A phenylalanine on one of the target's loops lay against two helices of the starting binder at once. The target was a pentapeptide repeat-containing protein from Streptomyces, and the binder a helical miniprotein of 68 residues. All structures and binding effects here were computed, not measured at the bench.

Target: MGDGHGDRPARASRRHRADLYLRHRAASTGHPGRHRTGPDQAGANINGAHLKGAHLNDADLNDANVTDANLDTATLFSANLTDTHLNGADLTEANLLNANLKGADLTSAGLSYANFNGADLGHANLSDADLNNADLAEAKLITVGQVVSARPDSSTKLPKRLASDPQVQARIAAVAKLPWIP

Starting binder: SEEVFAAYTLANKLWVFLAKKNDDEHKKALNDIARKHVKDDEEFVKLFKEFLEKNPEVTKAFKEYLAQ

Computed backbone of the complex, before any changes:
């Protein structure tokens, strides 16, 4: 099992990044056409997908496998990302304004310059996530524990209660002393 | 729609540009506009275009940034 069949997204008639998500959905699940269209993409398997700049506003990605996907510069305004597997995903410069990330697994995700304002991060796993320059100033339900498990820097914008927390400040100082790690 | 699609892409690029400039005032204004997309994409496009027109120095700097 696990045969690769070289069905990476073709540059078919359309090169728009949002369409790549839909094509990956059909190919990756092994059950083409089971879920489609718009917001109902719960449980999708888009592991490793090339979704740079994708328009996923209001998408329902509950419980989806987004592990290692490239979502660089994607728009995810108000997306449902509850319990989504975003391990190792690249969300650099992504816009997650008002997204629901409750229970999402963002372990080792690239979140540099991501916009989390209004996003709900309750119970999300941020371990080893790159938070350099991420904007969490108006993020909801984010905790000290989540931030200190991640890699924030001095430019990471945090809610005031966390920005002033001594453990968070110590973590930012510690991250600044680490060798640069990609 | 293609225009709506392009507007969201451009607004996100502008938000990132403003973040790199540490321009919190305009970032917050853009966030407020983006929040209105929930049920009215045409209103988002209108307000985003108005934002660009009302902020010509930001718009000029942003266009120069995109040209890189």
């Amino acid at each position: 099992m696990g045969d690769g069949h070289g069905d990476r997204p073709a540059r078919a008639s359309r090169r728009h990044r949002a369409d790549l998500y839909l094509r990956h959905r059909a190919a990756s699940t092994g059950h083409p056409g089971r879920h489609r269209t718009g917001p109902d993409q719960a449980g999708a398997n888009i592991n490793g997908a090339h979704l740079k700049g994708a328009h996923l506003n209001d998408a329902d990605l509950n419980d989806a496998n987004v592990t290692d996907a490239n979502l660089d510069t994607a728009t995810l305004f108000s997306a449902n990302l509850t319990d989504t597997h975003l391990n190792g995903a690249d969300l650099t410069e992504a816009n997650l304004l008002n997204a629901n990330l409750k229970g999402a697994d963002l372990t080792s995700a690239g979140l540099s310059y991501a916009n989390f304002n209004g996003a709900d991060l309750g119970h999300a796993n941020l371990s080893d996530a790159d938070l350099n320059n991420a904007d969490l100033a108006e993020a909801k339900l984010i905790t000290v524990g989540q931030v200190v498990s991640a890699r924030p820097d001095s430019s990471t914008k945090l809610p005031k209660r966390l920005a002033s927390d001594p453990q968070v400040q110590a973590r930012i100082a510690a991250v600044a002393k680490l060798p640069w790690i990609p | 729609s293609e225009e709506v699609f392009a507007a969201y892409t451009l607004a996100n690029k502008l938000w990132v540009f403003l973040a790199k400039k540490n321009d919190d005032e305009h970032k917050k204004a853009l966030n407020d506009i983006a929040r209105k997309h929930v049920k009215d994409d045409e209103e988002f496009v209108k307000l985003f275009k108005e934002f660009l027109e009302k902020n010509p120095e930001v718009t000029k700097a942003f266009k120069e940034y995109l040209a890189q």

That phenylalanine was F77. The binder's first helix ran from target H55 past E93 to Y113, while its second crossed D135, N115 and L97. Each mutant was built on, and compared with, the best design so far, the template.

The first mutant, K to E at position 20 with R to E at position 35, was a weaker predicted hit than the template. Binder K20 and R35 had formed salt bridges with target E93 and E138. No reliable pose emerged, plausibly because both swaps set an acid against an acid.

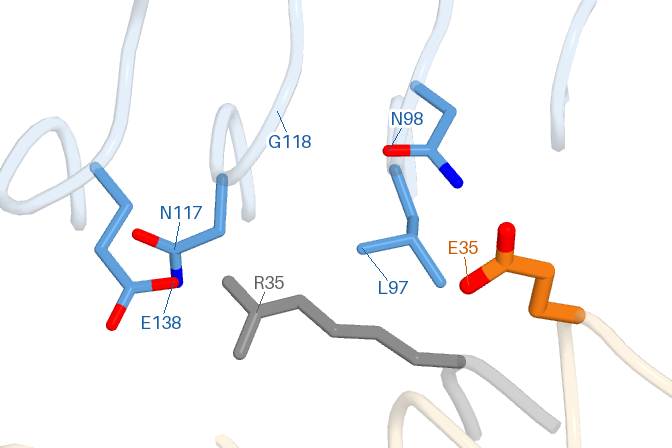
R to E at position 35 near target L97 and E138, with the old side chain gray, the new one orange and target residues blue. Throughout, dashed lines are the polar contacts of just the one model drawn; a bond that most other predictions lack is treated as absent in the text.

The model suggested that K to L at position 27 with N to Q at position 31 lowered affinity. Binder K27 had paired with target D135, and N31 had hydrogen-bonded to target N115. The mutant could not be placed with confidence, and neither swap could be singled out.

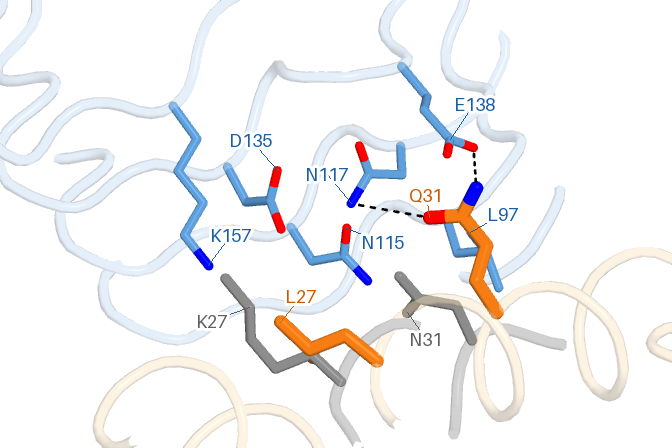
K to L at position 27 and N to Q at position 31, near target N115 and D135.

With A to V at position 34, the predicted advantage went to the mutant. Alanine had touched only target F77, whereas valine also reached L97, probably filling the greasy space between them. Binder R35 gained a hydrogen bond to target N98 as well. This became the template.

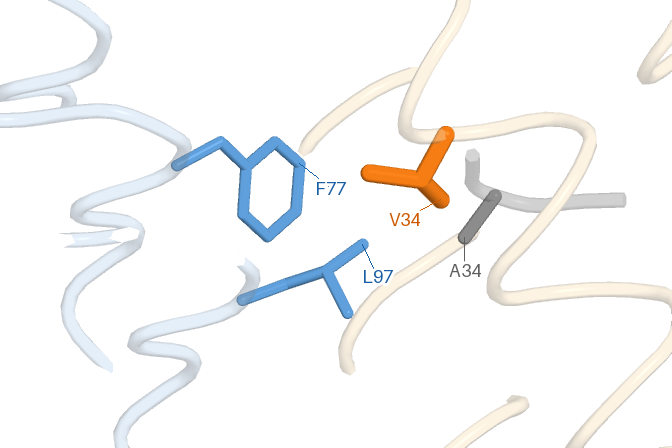
A to V at position 34, with target F77 and L97.

A to Y at position 19 gave a weaker predicted binder. Alanine had only grazed target Y113; tyrosine lay against Y113, N133, D135 and K157 and hydrogen-bonded to the N133 backbone. Binder W15 lost its contact with target A114, but the contacts did not clearly explain the decline.

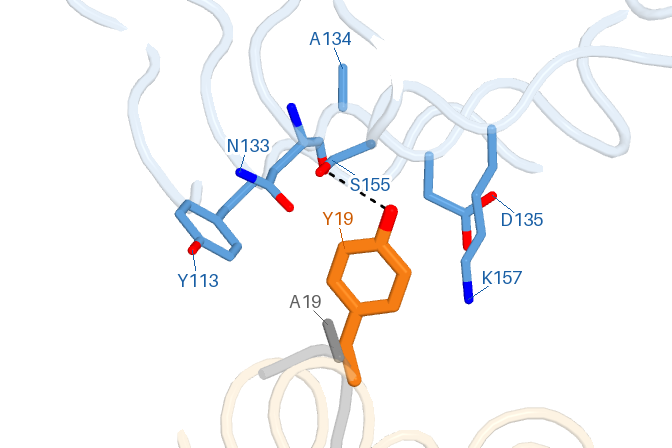
A to Y at position 19, near target Y113, N133, D135 and K157.

V to A at position 16 with D to E at position 41 left modelled affinity far lower. Alanine still touched target E93, and position 41 lost only a glancing contact. Binder N12 and H37 slipped off target N95 and F77, respectively. The smaller side chain at 16 may have loosened the fit, though it was never tested alone.

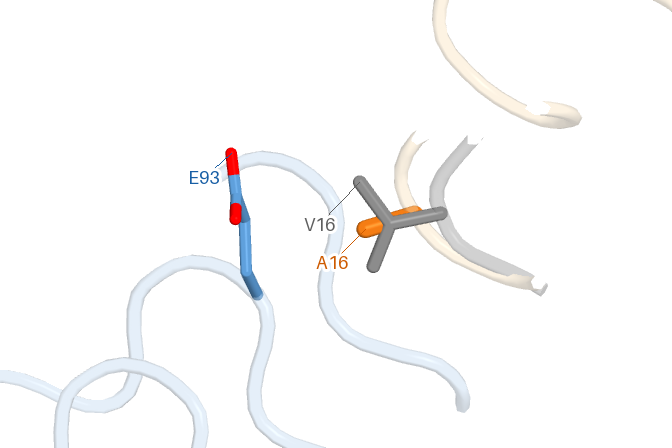
V to A at position 16, with target E93.

Against N to L at position 22 with R to M at position 35, the template held a large predicted advantage. Leucine lost a faint touch on target K157. Methionine stayed on target L97 but gave up arginine's hydrogen bond to N98 and salt bridge to E138, which seemed the likelier cost.

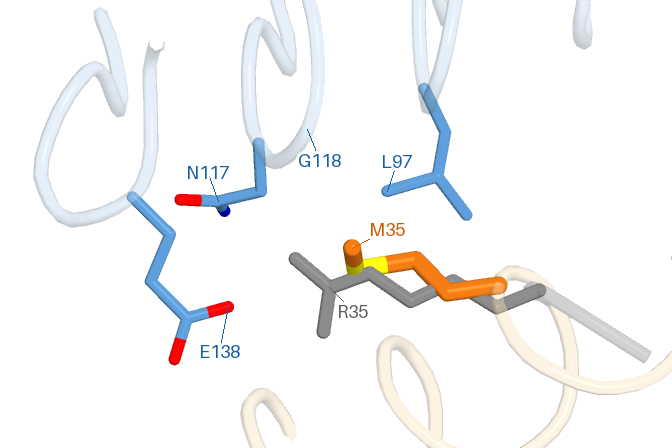
R to M at position 35 near target L97 and E138, with the old binder laid onto the new pose.

The mutant with A to F at position 11 was predicted to bind about as well as the template. The ring reached target F77, where alanine had made no lasting contact. However, the pose shifted, binder H37 left F77, and R35 left target L97 and N98. Gain and loss apparently cancelled, and the template stayed.

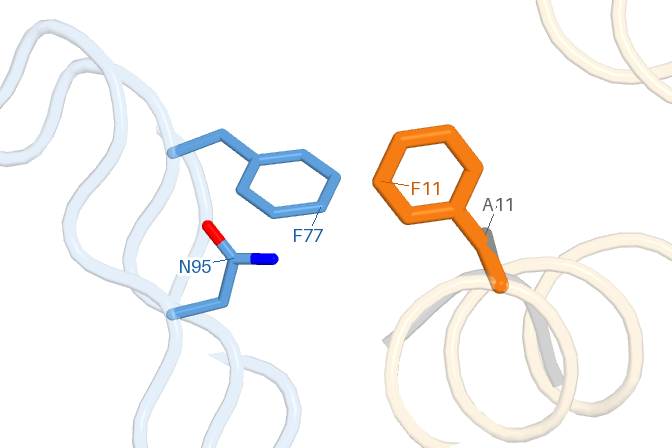
A to F at position 11, with target F77 and N95.

F to D at position 5 with A to Y at position 19 raised computed affinity. Phenylalanine had rested on target G33 and H55; aspartate kept H55 and added a backbone hydrogen bond to it. In a shifted pose, the tyrosine bonded to the backbones of target N133 and A134. Since tyrosine alone had fared worse on this template, the aspartate made the difference, by itself or by accommodating the ring. Both swaps were kept.

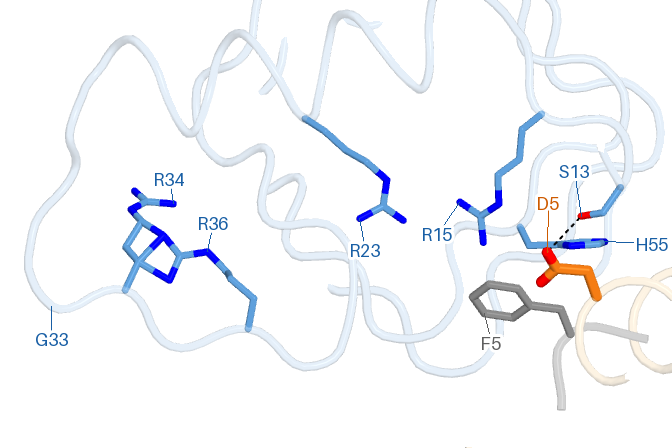
F to D at position 5, near target G33, R34, R36 and H55.

For Y to D at position 8 with N to Q at position 31, the prediction favored the mutant. Tyrosine had leaned on target H55 and F77, while aspartate hydrogen-bonded to H55, N57 and T75, a polar cluster well suited to a carboxylate. Glutamine kept the bond to target N115 and added N117. Binder N12 lost its bond to target N95, but the pair was carried forward, with credit undivided.

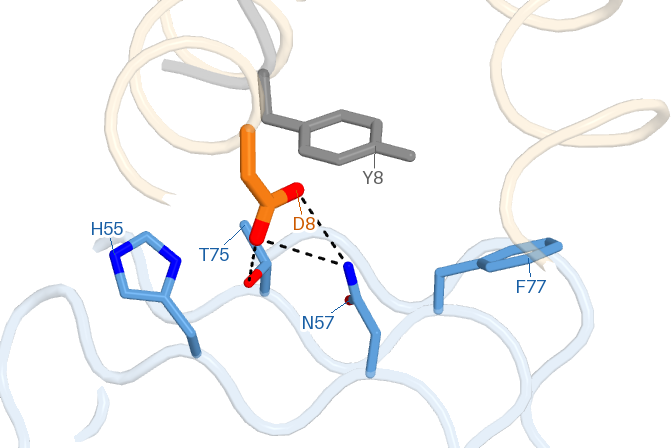
Y to D at position 8, with target H55, N57, T75 and F77.

K to Y at position 20 with D to F at position 40 made a far weaker predicted hit. No dependable pose was found. Binder D40 had held no stable contact, whereas K20 had paired with target E93 and lain along Y113. Suspicion fell on losing the lysine, although a phenylalanine in the binder's loop could also have hurt.

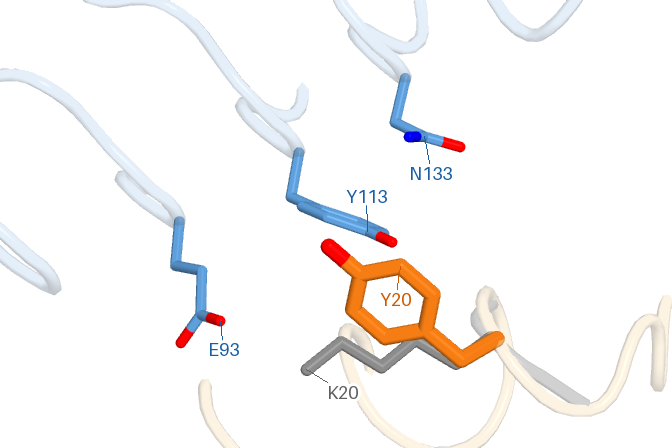
K to Y at position 20 near target E93 and Y113, with the mutant laid onto the earlier pose.

The model put affinity far lower with Q to I at position 31 and V to F at position 34. Both new side chains touched target L97, but isoleucine could not replace the hydrogen bonds to N115 and N117. Phenylalanine lost valine's contact with target F77, perhaps being too bulky for the gap. Binder R35 also lost its bond to target N98.

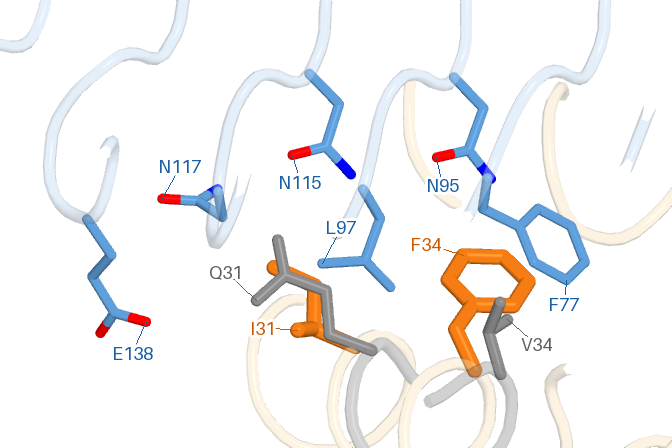
Q to I at position 31 and V to F at position 34, near target F77, L97, N115 and N117.

Y to H at position 19 with Q to N at position 31 came out ahead in predicted binding. Histidine gave up target Y113 and A134 but kept D135, K157 and the bond to the N133 backbone. Asparagine retained target N115 without N117, and binder N22 gained a hydrogen bond to target K157. The smaller side chains may simply have fitted more easily. This became the template.

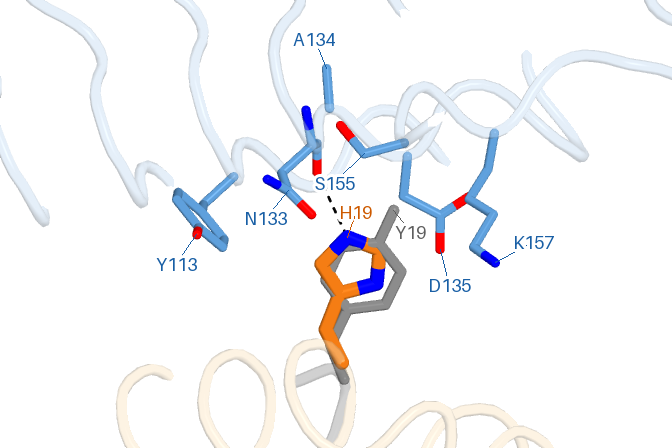
Y to H at position 19, near target Y113, N133, D135 and K157.

D to E at position 5 with D to Y at position 8 produced a weaker predicted binder. Glutamate stayed on target H55, with a backbone hydrogen bond. Tyrosine lay against target H55, N57 and F77 but made none of aspartate's hydrogen bonds. Binder N12 and W15 regained target N95 and A114, apparently too little to compensate.

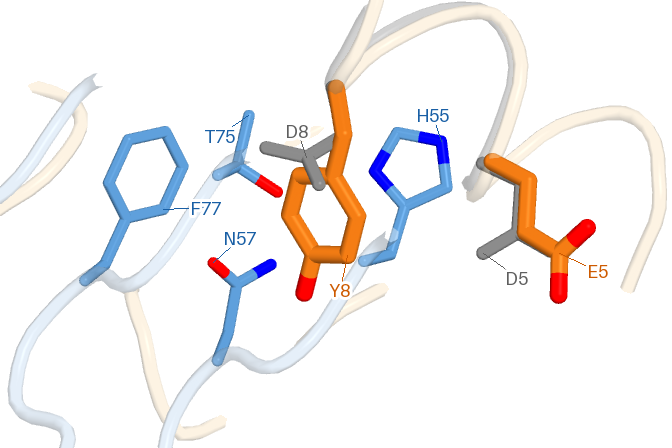
D to E at position 5 and D to Y at position 8, with target H55, N57, T75 and F77.

D to V at position 8 with K to H at position 27 sharply lowered modelled affinity. The complex had no trustworthy pose. Valine could not offer side-chain hydrogen bonds to target H55, N57 or T75, and a mostly neutral histidine was unlikely to keep the salt bridge to target D135.

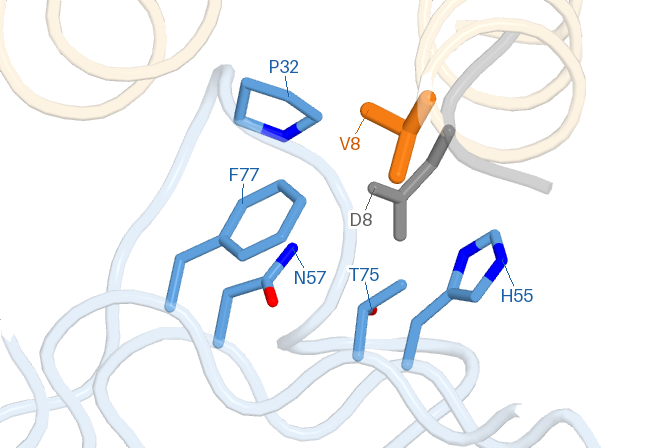
D to V at position 8, near target H55, N57 and T75.

K to A at position 27 tied with the template in predicted binding. The salt bridge to target D135 disappeared, and target K157 traded its bond with binder N22 for a salt bridge with binder D24. The lysine thus looked dispensable, which pointed to position 8 in the previous mutant, though alanine could not vouch for histidine. The template was unchanged.

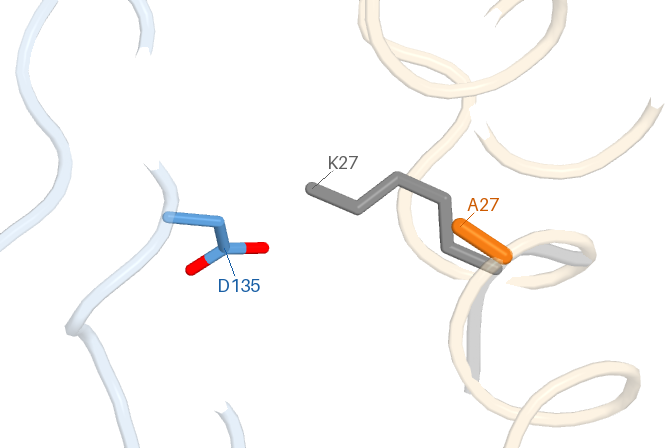
K to A at position 27, with target D135.

The mutant with T to Y at position 9 and W to T at position 15 was a far weaker predicted hit. Threonine at 9 had hydrogen-bonded to target H55, which tyrosine merely brushed. Tryptophan had covered target N115 and D135, while its small replacement hardly reached N95 and N115. Either loss could have been responsible.

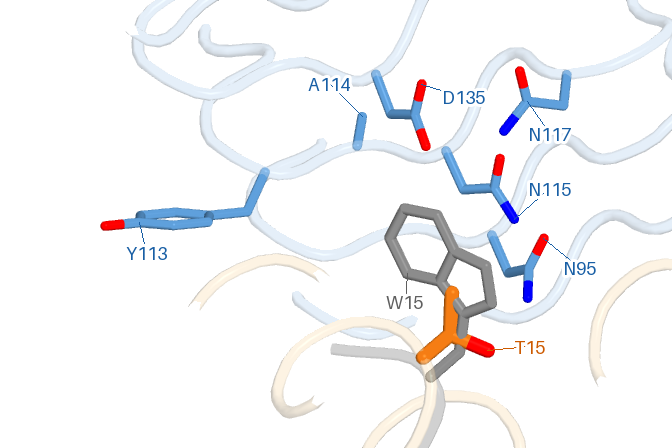
W to T at position 15, near target N95, N115 and D135.

The model suggested that N to Y at position 12 left affinity far lower. Asparagine had sat against target T75 and hydrogen-bonded to the backbones of T73 and E93. With tyrosine the pose became uncertain, probably because the ring could neither fit there nor reproduce those bonds.

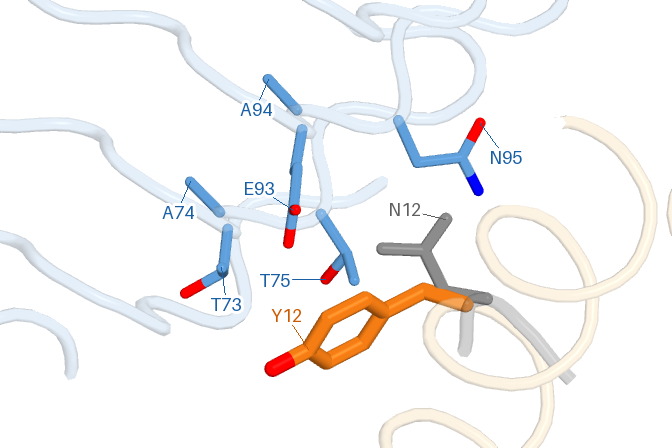
N to Y at position 12, near target T73, T75 and E93.

The best design was therefore the template that introduced histidine at 19. It differed from the start by F to D at position 5, Y to D at position 8, A to H at position 19 and A to V at position 34. It was predicted to bind far better, with a confidently modelled interface.

Final binder: SEEVDAADTLANKLWVFLHKKNDDEHKKALNDIVRKHVKDDEEFVKLFKEFLEKNPEVTKAFKEYLAQ

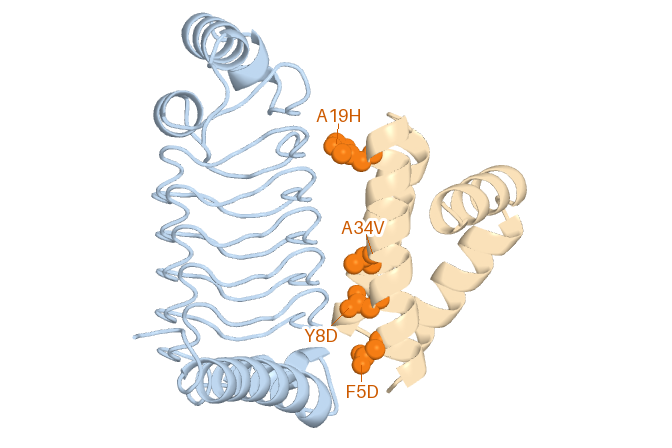
The final complex, with the target pale blue, the binder pale orange and side chains that differ from the start as orange spheres.

Overall, the predictions favored compact polar side chains along the binder's first helix: aspartates at 5 and 8 and threonine at 9 around target H55, asparagine at 12 against the target backbone, and histidine at 19 by target N133. The second helix did best with valine at 34 between target F77 and L97, and an amide at 31 facing N115. Binder W15, V16, K20 and R35 looked worth keeping, the last two for their positive charge near target E93 and E138, although each was only changed alongside another swap. Position 27 tolerated alanine.

The predictions argued against acids facing the target's glutamates, against hydrophobic replacements for the hydrogen-bonding residues at 8, 31 and 35, and against large rings at 12 and probably 9 and 34. Extra contact from a ring at 11 or 19 brought no predicted gain by itself.